Biochemist: The target is a bacterial transcription activator effector binding domain-containing protein from an unclassified Mesotoga.

Target sequence: MTKMVTLTELKNHLAIQDDKHDLRLNALLRGAIAFVKSYCGRQFTYGTYTEQVEFVNGVGFINESPIDEVVSVVDSMDNTYTVWYTTNLCMIKLETKTNDILTVAYKGGYNTIPEDLKLGVMQYCEYMWNKPMGVHGTGEAELRTYYEDFDTSVIDLYKVVRT

Starting minibinder: NDEDEEKKSSSRVLAFIEKLILRLRRVLRRHGDEITIVIRKRPPGDSDDDDDDDDKKKKEKKITAKEFFKETIRDLQ

This is the structural model for those sequences.
């Protein structure tokens, strides 16, 4: 389990006071965390990240925020670049107007996971915990019905913008 | 072909501006007012940890998100 949401936090959310269900709850929690990360396109937790970033006229976007430090920006020939970066917009500007894909290494992510994001993870766990047995269709329409009932509005605030 | 290259560049810039607008909207939705952002500079190489005080002052500036957006649009055009 990552450190986004603990089993204790989930159990408090579900008002579960005993340990009878810990194995299943942990499995659901790991699945919910993986789903939220995949859906948002982010890892969220503070760490060191390396991304291939397309720069257009010297402007590029990275996936994780907040940014603590940009460690390096390099091209395929190991030339390094001077950059300006924002802490809360996930944006990097090169001092040159370069149009290229560069490798960006940076430190970022949440040291403390926002409470609304934690809630989004726990709401997905709750949805799965209370889900009726055996709703696993083989058709695309059945899968959409199954997952269309879950409200993603909370986690949508954290989803990476894609073009 | 210079015309084809200019058209590809303009289309790429427009797509990037749309992405910038969407990302900025998410930041502003969390706050009803303009926010102040800190912009930091990373010089080339790994000499950042030995900078003197004068270099540290030049490494940061504060602007509003609105001002930063306007500057970025100019850079993309």
């Amino acid at each position: 389990m990552t450190k986004m949401v603990t089993l204790t936090e989930l159990k408090n959310h579900l008002a579960i006071q005993d340990d009878k269900h810990d194995l299943r709850l942990n499995a659901l929690l790991r699945g919910a965390i993986a789903f939220v990360k995949s859906y948002c396109g982010r890892q969220f937790t503070y760490g060191t990240y390396t991304e291939q970033v397309e720069f257009v006229n010297g402007v590029g976007f990275i996936n994780e925020s907040p940014i603590d430090e940009v460690v390096s920006v390099v091209d395929s020939m190991d030339n390094t670049y001077t950059v300006w970066y924002t802490t809360n917009l996930c944006m990097i500007k090169l001092e040159t107007k370069t149009n290229d894909i560069l490798t960006v290494a940076y430190k970022g992510g949440y040291n403390t996971i926002p409470e609304d994001l934690k809630l989004g993870v726990m709401q997905y766990c709750e949805y799965m915990w209370n889900k009726p047995m055996g709703v696993h269709g083989t058709g695309e329409a059945e899968l959409r019905t199954y997952y269309e009932d879950f409200d993603t509005s909370v986690i949508d605030l954290y989803k990476v913008v894609r073009t | 072909n210079d015309e084809d290259e200019e058209k590809k560049s303009s289309s790429r810039v427009l797509a990037f501006i749309e992405k910038l607008i969407l990302r900025l909207r998410r930041v502003l939705r969390r706050h009803g007012d303009e926010i102040t952002i800190v912009i930091r500079k990373r010089p080339p190489g790994d000499s950042d940890d030995d900078d003197d005080d004068d270099d540290k002052k030049k490494k940061e500036k504060k602007i509003t998100a609105k001002e930063f957006f306007k500057e970025t649009i100019r850079d993309l055009q």

Structural biologist: Every structure and binding outcome here is predicted from models of the complex, and none is measured.

Biochemist: What does R12E/P43E do to the binder?

Structural biologist: Predicted affinity is essentially unchanged, so the starting design remains the incumbent. In the binder's first helix, Arg12 lies against target Val56, while Glu12 finds no lasting partner. Loop position 43 only grazes target Thr82 with either side chain.

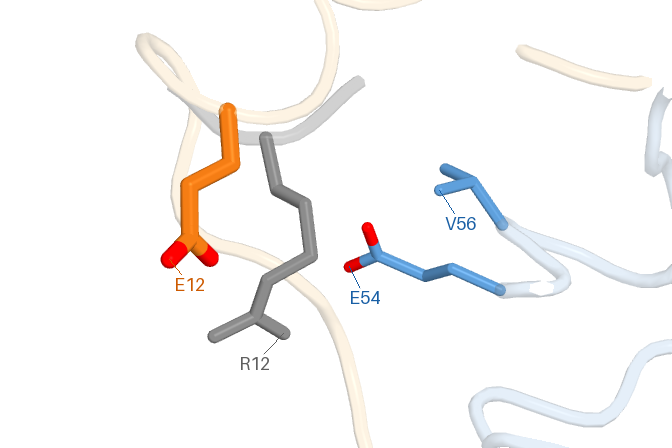
R12E near target Glu54 and Val56, with the old side chain gray, the new one orange and target residues blue. Only one of the repeated predictions is pictured each time, with dashes for its possible hydrogen bonds; the text follows the consensus of the predictions, so the two can differ.

Biochemist: And I37T/P43A?

Structural biologist: Predicted affinity increases, and both changes are kept. On the binder's first strand, Ile37 touches target Thr86 and Leu89. Thr37 retains Leu89 and hydrogen-bonds to target Asn88, plausibly suiting a spot that is partly polar and partly greasy. Binder Ala43 also settles against target Thr82, so either change could be responsible.

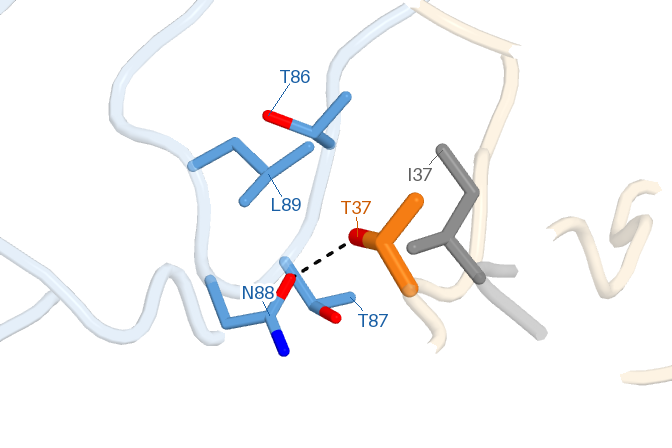
I37T with target Thr86, Thr87, Asn88 and Leu89.

Biochemist: How does K41I/L76K fare?

Structural biologist: Predicted affinity decreases sharply, and the incumbent stays. In the incumbent, strand residue Lys41 lies along target Thr82 and Trp84, and Leu76, in the third helix, covers target Val56 and Val59. A charge beside those valines may be costly, but the new complex is too uncertain to read contacts from.

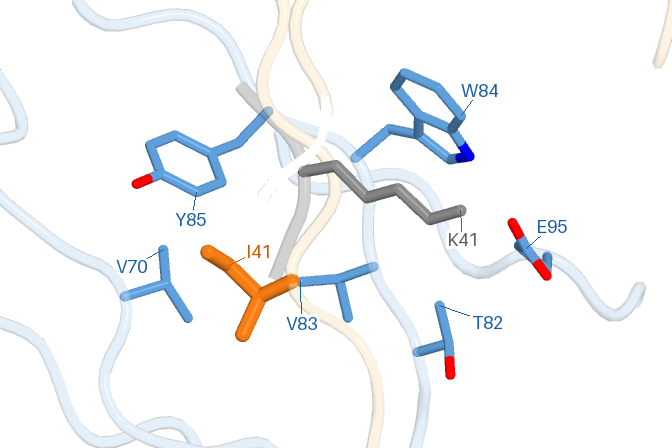
K41I with target Thr82, Val83, Trp84 and Glu95.

Biochemist: What about K19H/K41M/A65W?

Structural biologist: Predicted affinity decreases, so none is retained. In the binder's helices, His19 reaches target Val161, and Trp65 extends alanine's contact with target Leu89 to Thr86 and Asn88. But binder position 41 leaves target Thr82 and Trp84 for Val70, Ser72 and Val83. That suggests the strand has slipped along its partner, though the cause isn't isolated.

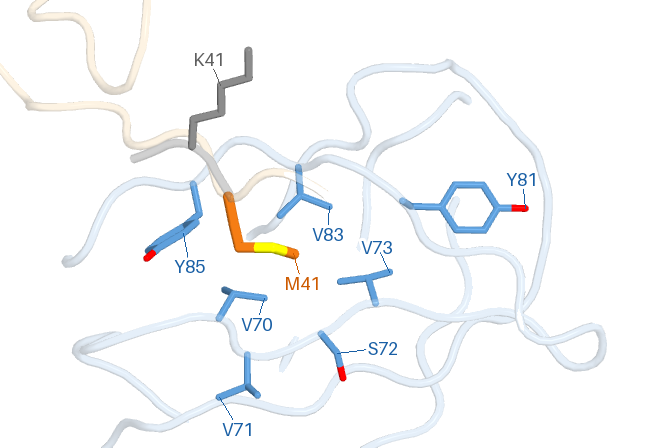
K41M with target Val70, Ser72, Val83 and Tyr85.

Biochemist: What happens with F16M/K41F?

Structural biologist: There is a large increase in predicted affinity, making this the incumbent. In the first helix, Met16 meets the same target Val56, Val59 and Phe61 as phenylalanine did, and Phe41 keeps lysine's partners, target Thr82 and Trp84. Flexible methionine may fit its hydrophobic patch better, and an aromatic ring may suit the tryptophan, but the largely unchanged contacts can't apportion the gain.

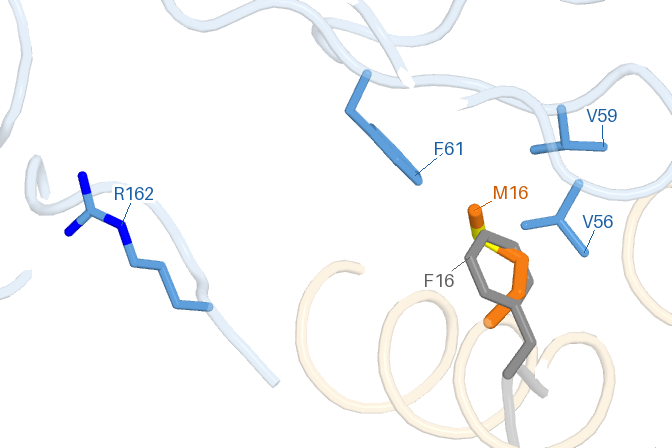
F16M with target Val56, Val59 and Phe61.

Biochemist: And S9Q/A15K/R26Q, all in the first helix?

Structural biologist: Predicted affinity increases, and all three carry forward. Binder Ser9 has no regular partner, whereas the longer Gln9 hydrogen-bonds to target Asn57 and Asn99, a plausible source of the gain. Lys15, like alanine, only brushes target Thr163. Gln26 loses arginine's contact with target Val161 but preserves the hydrogen bonds to the backbone of Asp156 and Lys159, which apparently need no positive charge.

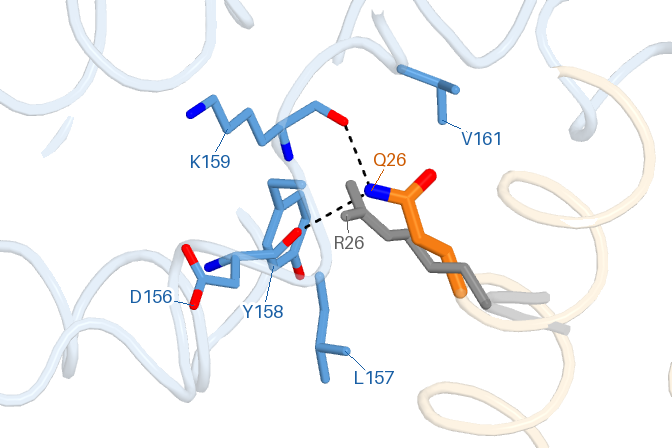
R26Q with target Asp156, Lys159 and Val161.

Biochemist: What comes of T36I/K61R?

Structural biologist: Predicted affinity holds about level, and so the incumbent stands. Binder position 36 trades a backbone hydrogen bond with target Asn88 for contact with Leu89. Nearby strand hydrogen bonds are both lost and gained, perhaps cancelling out. Position 61, on the binder's second strand, has no persistent target partner as lysine or arginine.

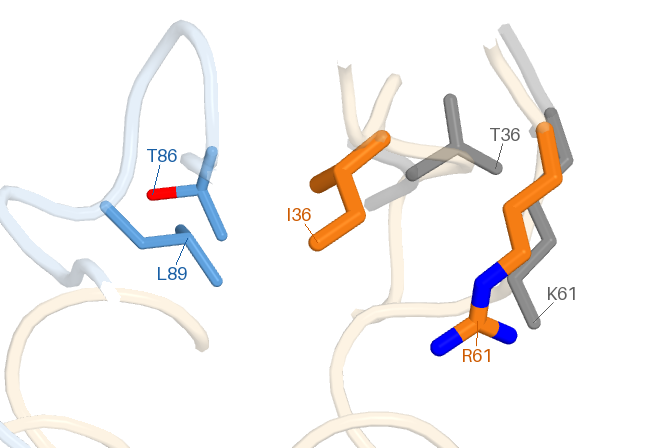
T36I and K61R, with target Thr86 and Leu89.

Biochemist: How about R42L/K61R?

Structural biologist: Predicted affinity decreases steeply, and the pair is discarded. Binder Arg42 hydrogen-bonds to the backbone of target Val70 and Val71, pairs its own backbone with Val83, and lies against Tyr85. Leu42 keeps none of this. The binder shifts, bringing its Arg61 alongside target residues 82 to 85. Since K61R was tolerated in the previous trial, losing Arg42 is the likelier cause.

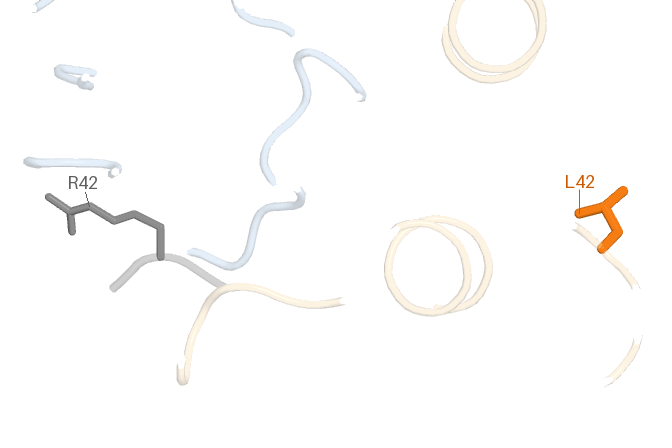
R42L, with the old binder overlaid on the new pose and no target residue close enough to draw.

Biochemist: What does L20F/I39Y give?

Structural biologist: A large decrease in predicted affinity, leaving the incumbent in place. In the first helix, Phe20 keeps leucine's contacts with target Phe61 and Met91. On the strand, position 39 moves from target Trp84 to Tyr85, and binder Thr36 and Thr37 lose their hydrogen bonds to target Asn88. Extra bulk at either site may push the strand out of register.

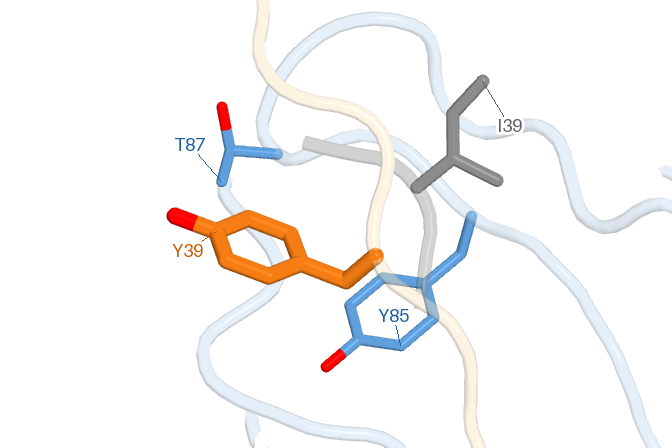
I39Y with target Tyr85 and Thr87, the old binder overlaid on the new pose.

Biochemist: And K19R/T36I/I39K?

Structural biologist: Here predicted affinity decreases greatly, so these are dropped. The binder repositions, with Lys39 leaving target Trp84 for Tyr85 and Ile36 meeting target Thr86. Binder Arg19 gains a hydrogen bond to target Val161's backbone but loses Thr163. Both replacements of Ile39 accompany a similar strand displacement, hinting that isoleucine helps set the alignment, though neither was tried alone.

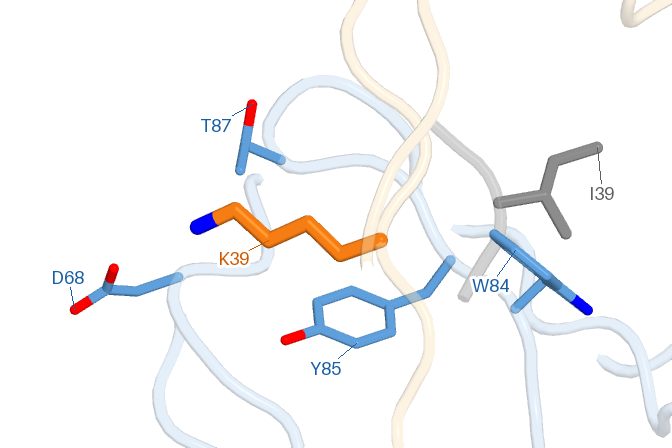
I39K with target Trp84, Tyr85 and Thr87, the old binder overlaid on the new pose.

Biochemist: What is the effect of E18I/L22I?

Structural biologist: Predicted affinity hardly moves, and neither is adopted. These first-helix positions face the target's C-terminal tail. Ile22 touches target Val161 just as leucine does, while Ile18 makes lighter contact with target Thr163 than glutamate.

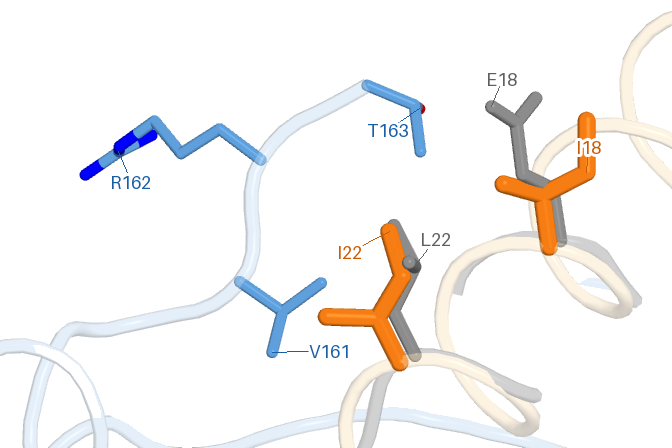
L22I and E18I with target Val161, Arg162 and Thr163.

Biochemist: And E18I/K61R?

Structural biologist: The incumbent remains, with predicted affinity about the same. Binder Ile18 rests on target Thr163, as glutamate does, and Arg61 stays unengaged. Position 18 seems not to need its charge.

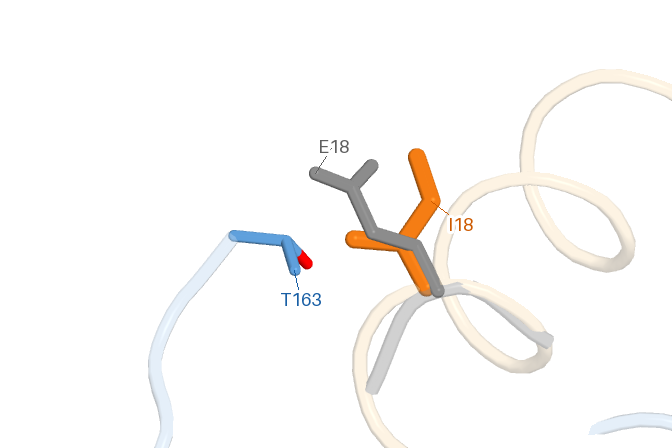
E18I beside target Thr163.

Biochemist: How does P44D/F69L/L76I turn out?

Structural biologist: Predicted affinity decreases, and the incumbent is retained. In the binder's loop, Pro44 sits against target Thr80, Tyr81 and Thr82, but Asp44 merely skims Thr80. In the third helix, Leu69 keeps phenylalanine's partners, target Leu89 and Met91, while Ile76 loses Val56 and only grazes Asn57 and Val59. The binder shifts, and its Gln9 loses its hydrogen bonds. Shape may matter at 76, since isoleucine is as hydrophobic as leucine.

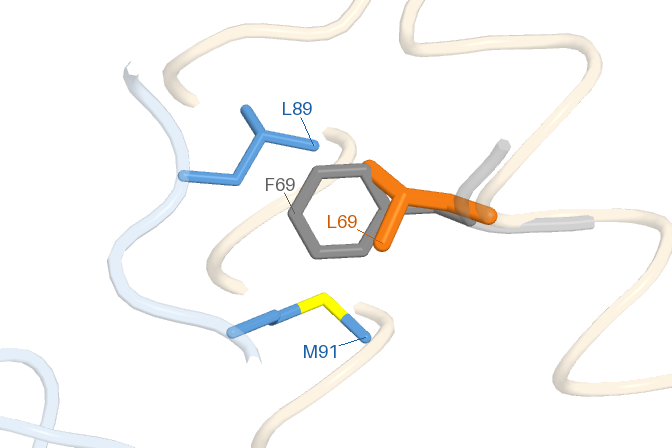
F69L with target Leu89 and Met91.

Biochemist: What about K59Y/F69L/L76E?

Structural biologist: Predicted affinity decreases markedly, so nothing carries forward. In the binder's second helix, Tyr59 contacts target Trp84 more fully than lysine does. However, Leu69 disengages from target Leu89 and Met91, and Glu76 hydrogen-bonds to target Asn57 while abandoning Val56 and Val59. Lost hydrophobic contact is a reasonable explanation, and every Leu76 replacement so far accompanies a predicted decrease.

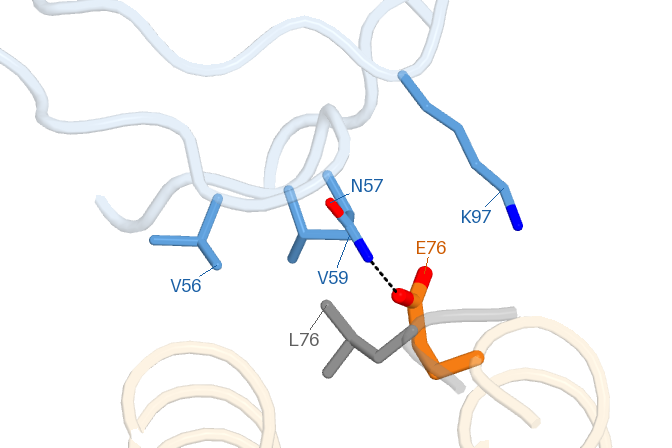
L76E with target Val56, Asn57 and Val59.

Biochemist: And L22M/I35V/D75I?

Structural biologist: The decrease in predicted affinity is large, and the incumbent holds. Binder Met22 still meets target Val161, and loop residue Val35 is as marginal at target Asn88 as isoleucine. In the third helix, Ile75 touches target Lys93 but cannot form aspartate's salt bridge. That loss is the leading suspect, although contacts elsewhere also rearrange.

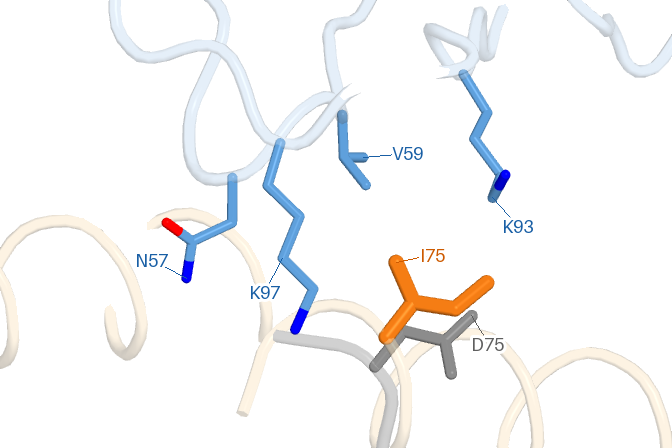
D75I with target Lys93 and Lys97.

Biochemist: What does R29W/V38S/R42Y do?

Structural biologist: Predicted affinity is little changed, so the incumbent is kept. Binder Trp29 touches target Leu157 as arginine does, and Ser38 preserves the backbone pairing with target Thr87. Tyr42 retains the hydrogen bonds to target Val71 and Val83 and spreads over Val70, Ser72, Val73 and Tyr85. Set against leucine, this suggests position 42 needs reach and a hydrogen-bonding tip more than charge.

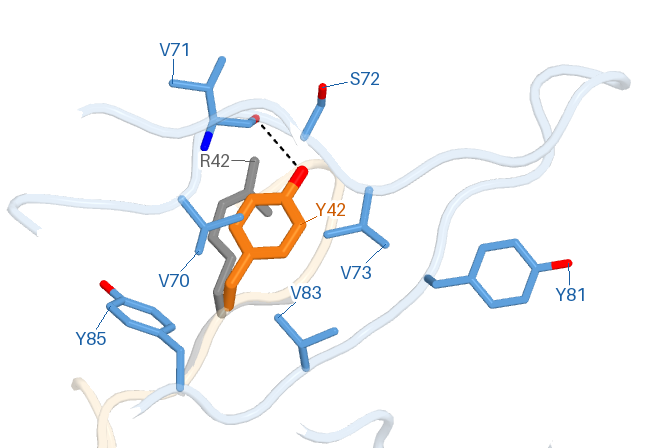
R42Y with target Val70, Val71, Val83 and Tyr85.

Biochemist: Which design comes out best overall?

Structural biologist: The one combining I37T/P43A, F16M/K41F and S9Q/A15K/R26Q. Its predicted affinity is far above the starting design's, and its interface is modelled with confidence.

Final sequence: NDEDEEKKQSSRVLKMIEKLILRLRQVLRRHGDEITTVIRFRAPGDSDDDDDDDDKKKKEKKITAKEFFKETIRDLQ

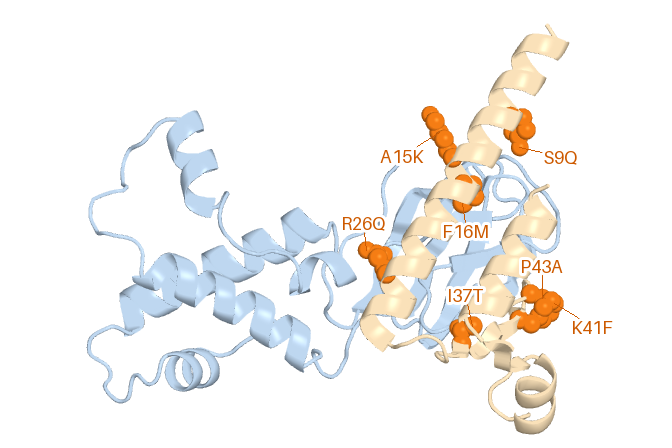
The final complex, with the target pale blue, the binder pale orange and side chains that differ from the start as orange spheres.

Biochemist: So what does this target want from a binder?

Structural biologist: The predictions favor a strand paired with the target's Val83 to Thr87 stretch, with binder Ile39 and Phe41 against target Trp84, a small polar Thr37 by target Asn88, and arginine or tyrosine at 42. They also favor hydrophobic helix faces, with binder Met16, Leu20 and Leu76 over target Val56, Val59 and Phe61, and binder Phe68 and Phe69 over target Leu89 and Met91.

Around these, the favored polar contacts join binder Gln9 to target Asn57 and Asn99, binder Gln26 to the target backbone, and binder Arg30 and Asp75 to target Asp116 and Lys93, respectively. Binder positions 12, 18 and 29 look tolerant.

The predictions disfavor charge or branching near the backbone at binder position 76, leucine at 42 or 69, tyrosine or lysine at 39, and removing the acid at 75. Since the changes came in groups, each of these single-position preferences is an inference.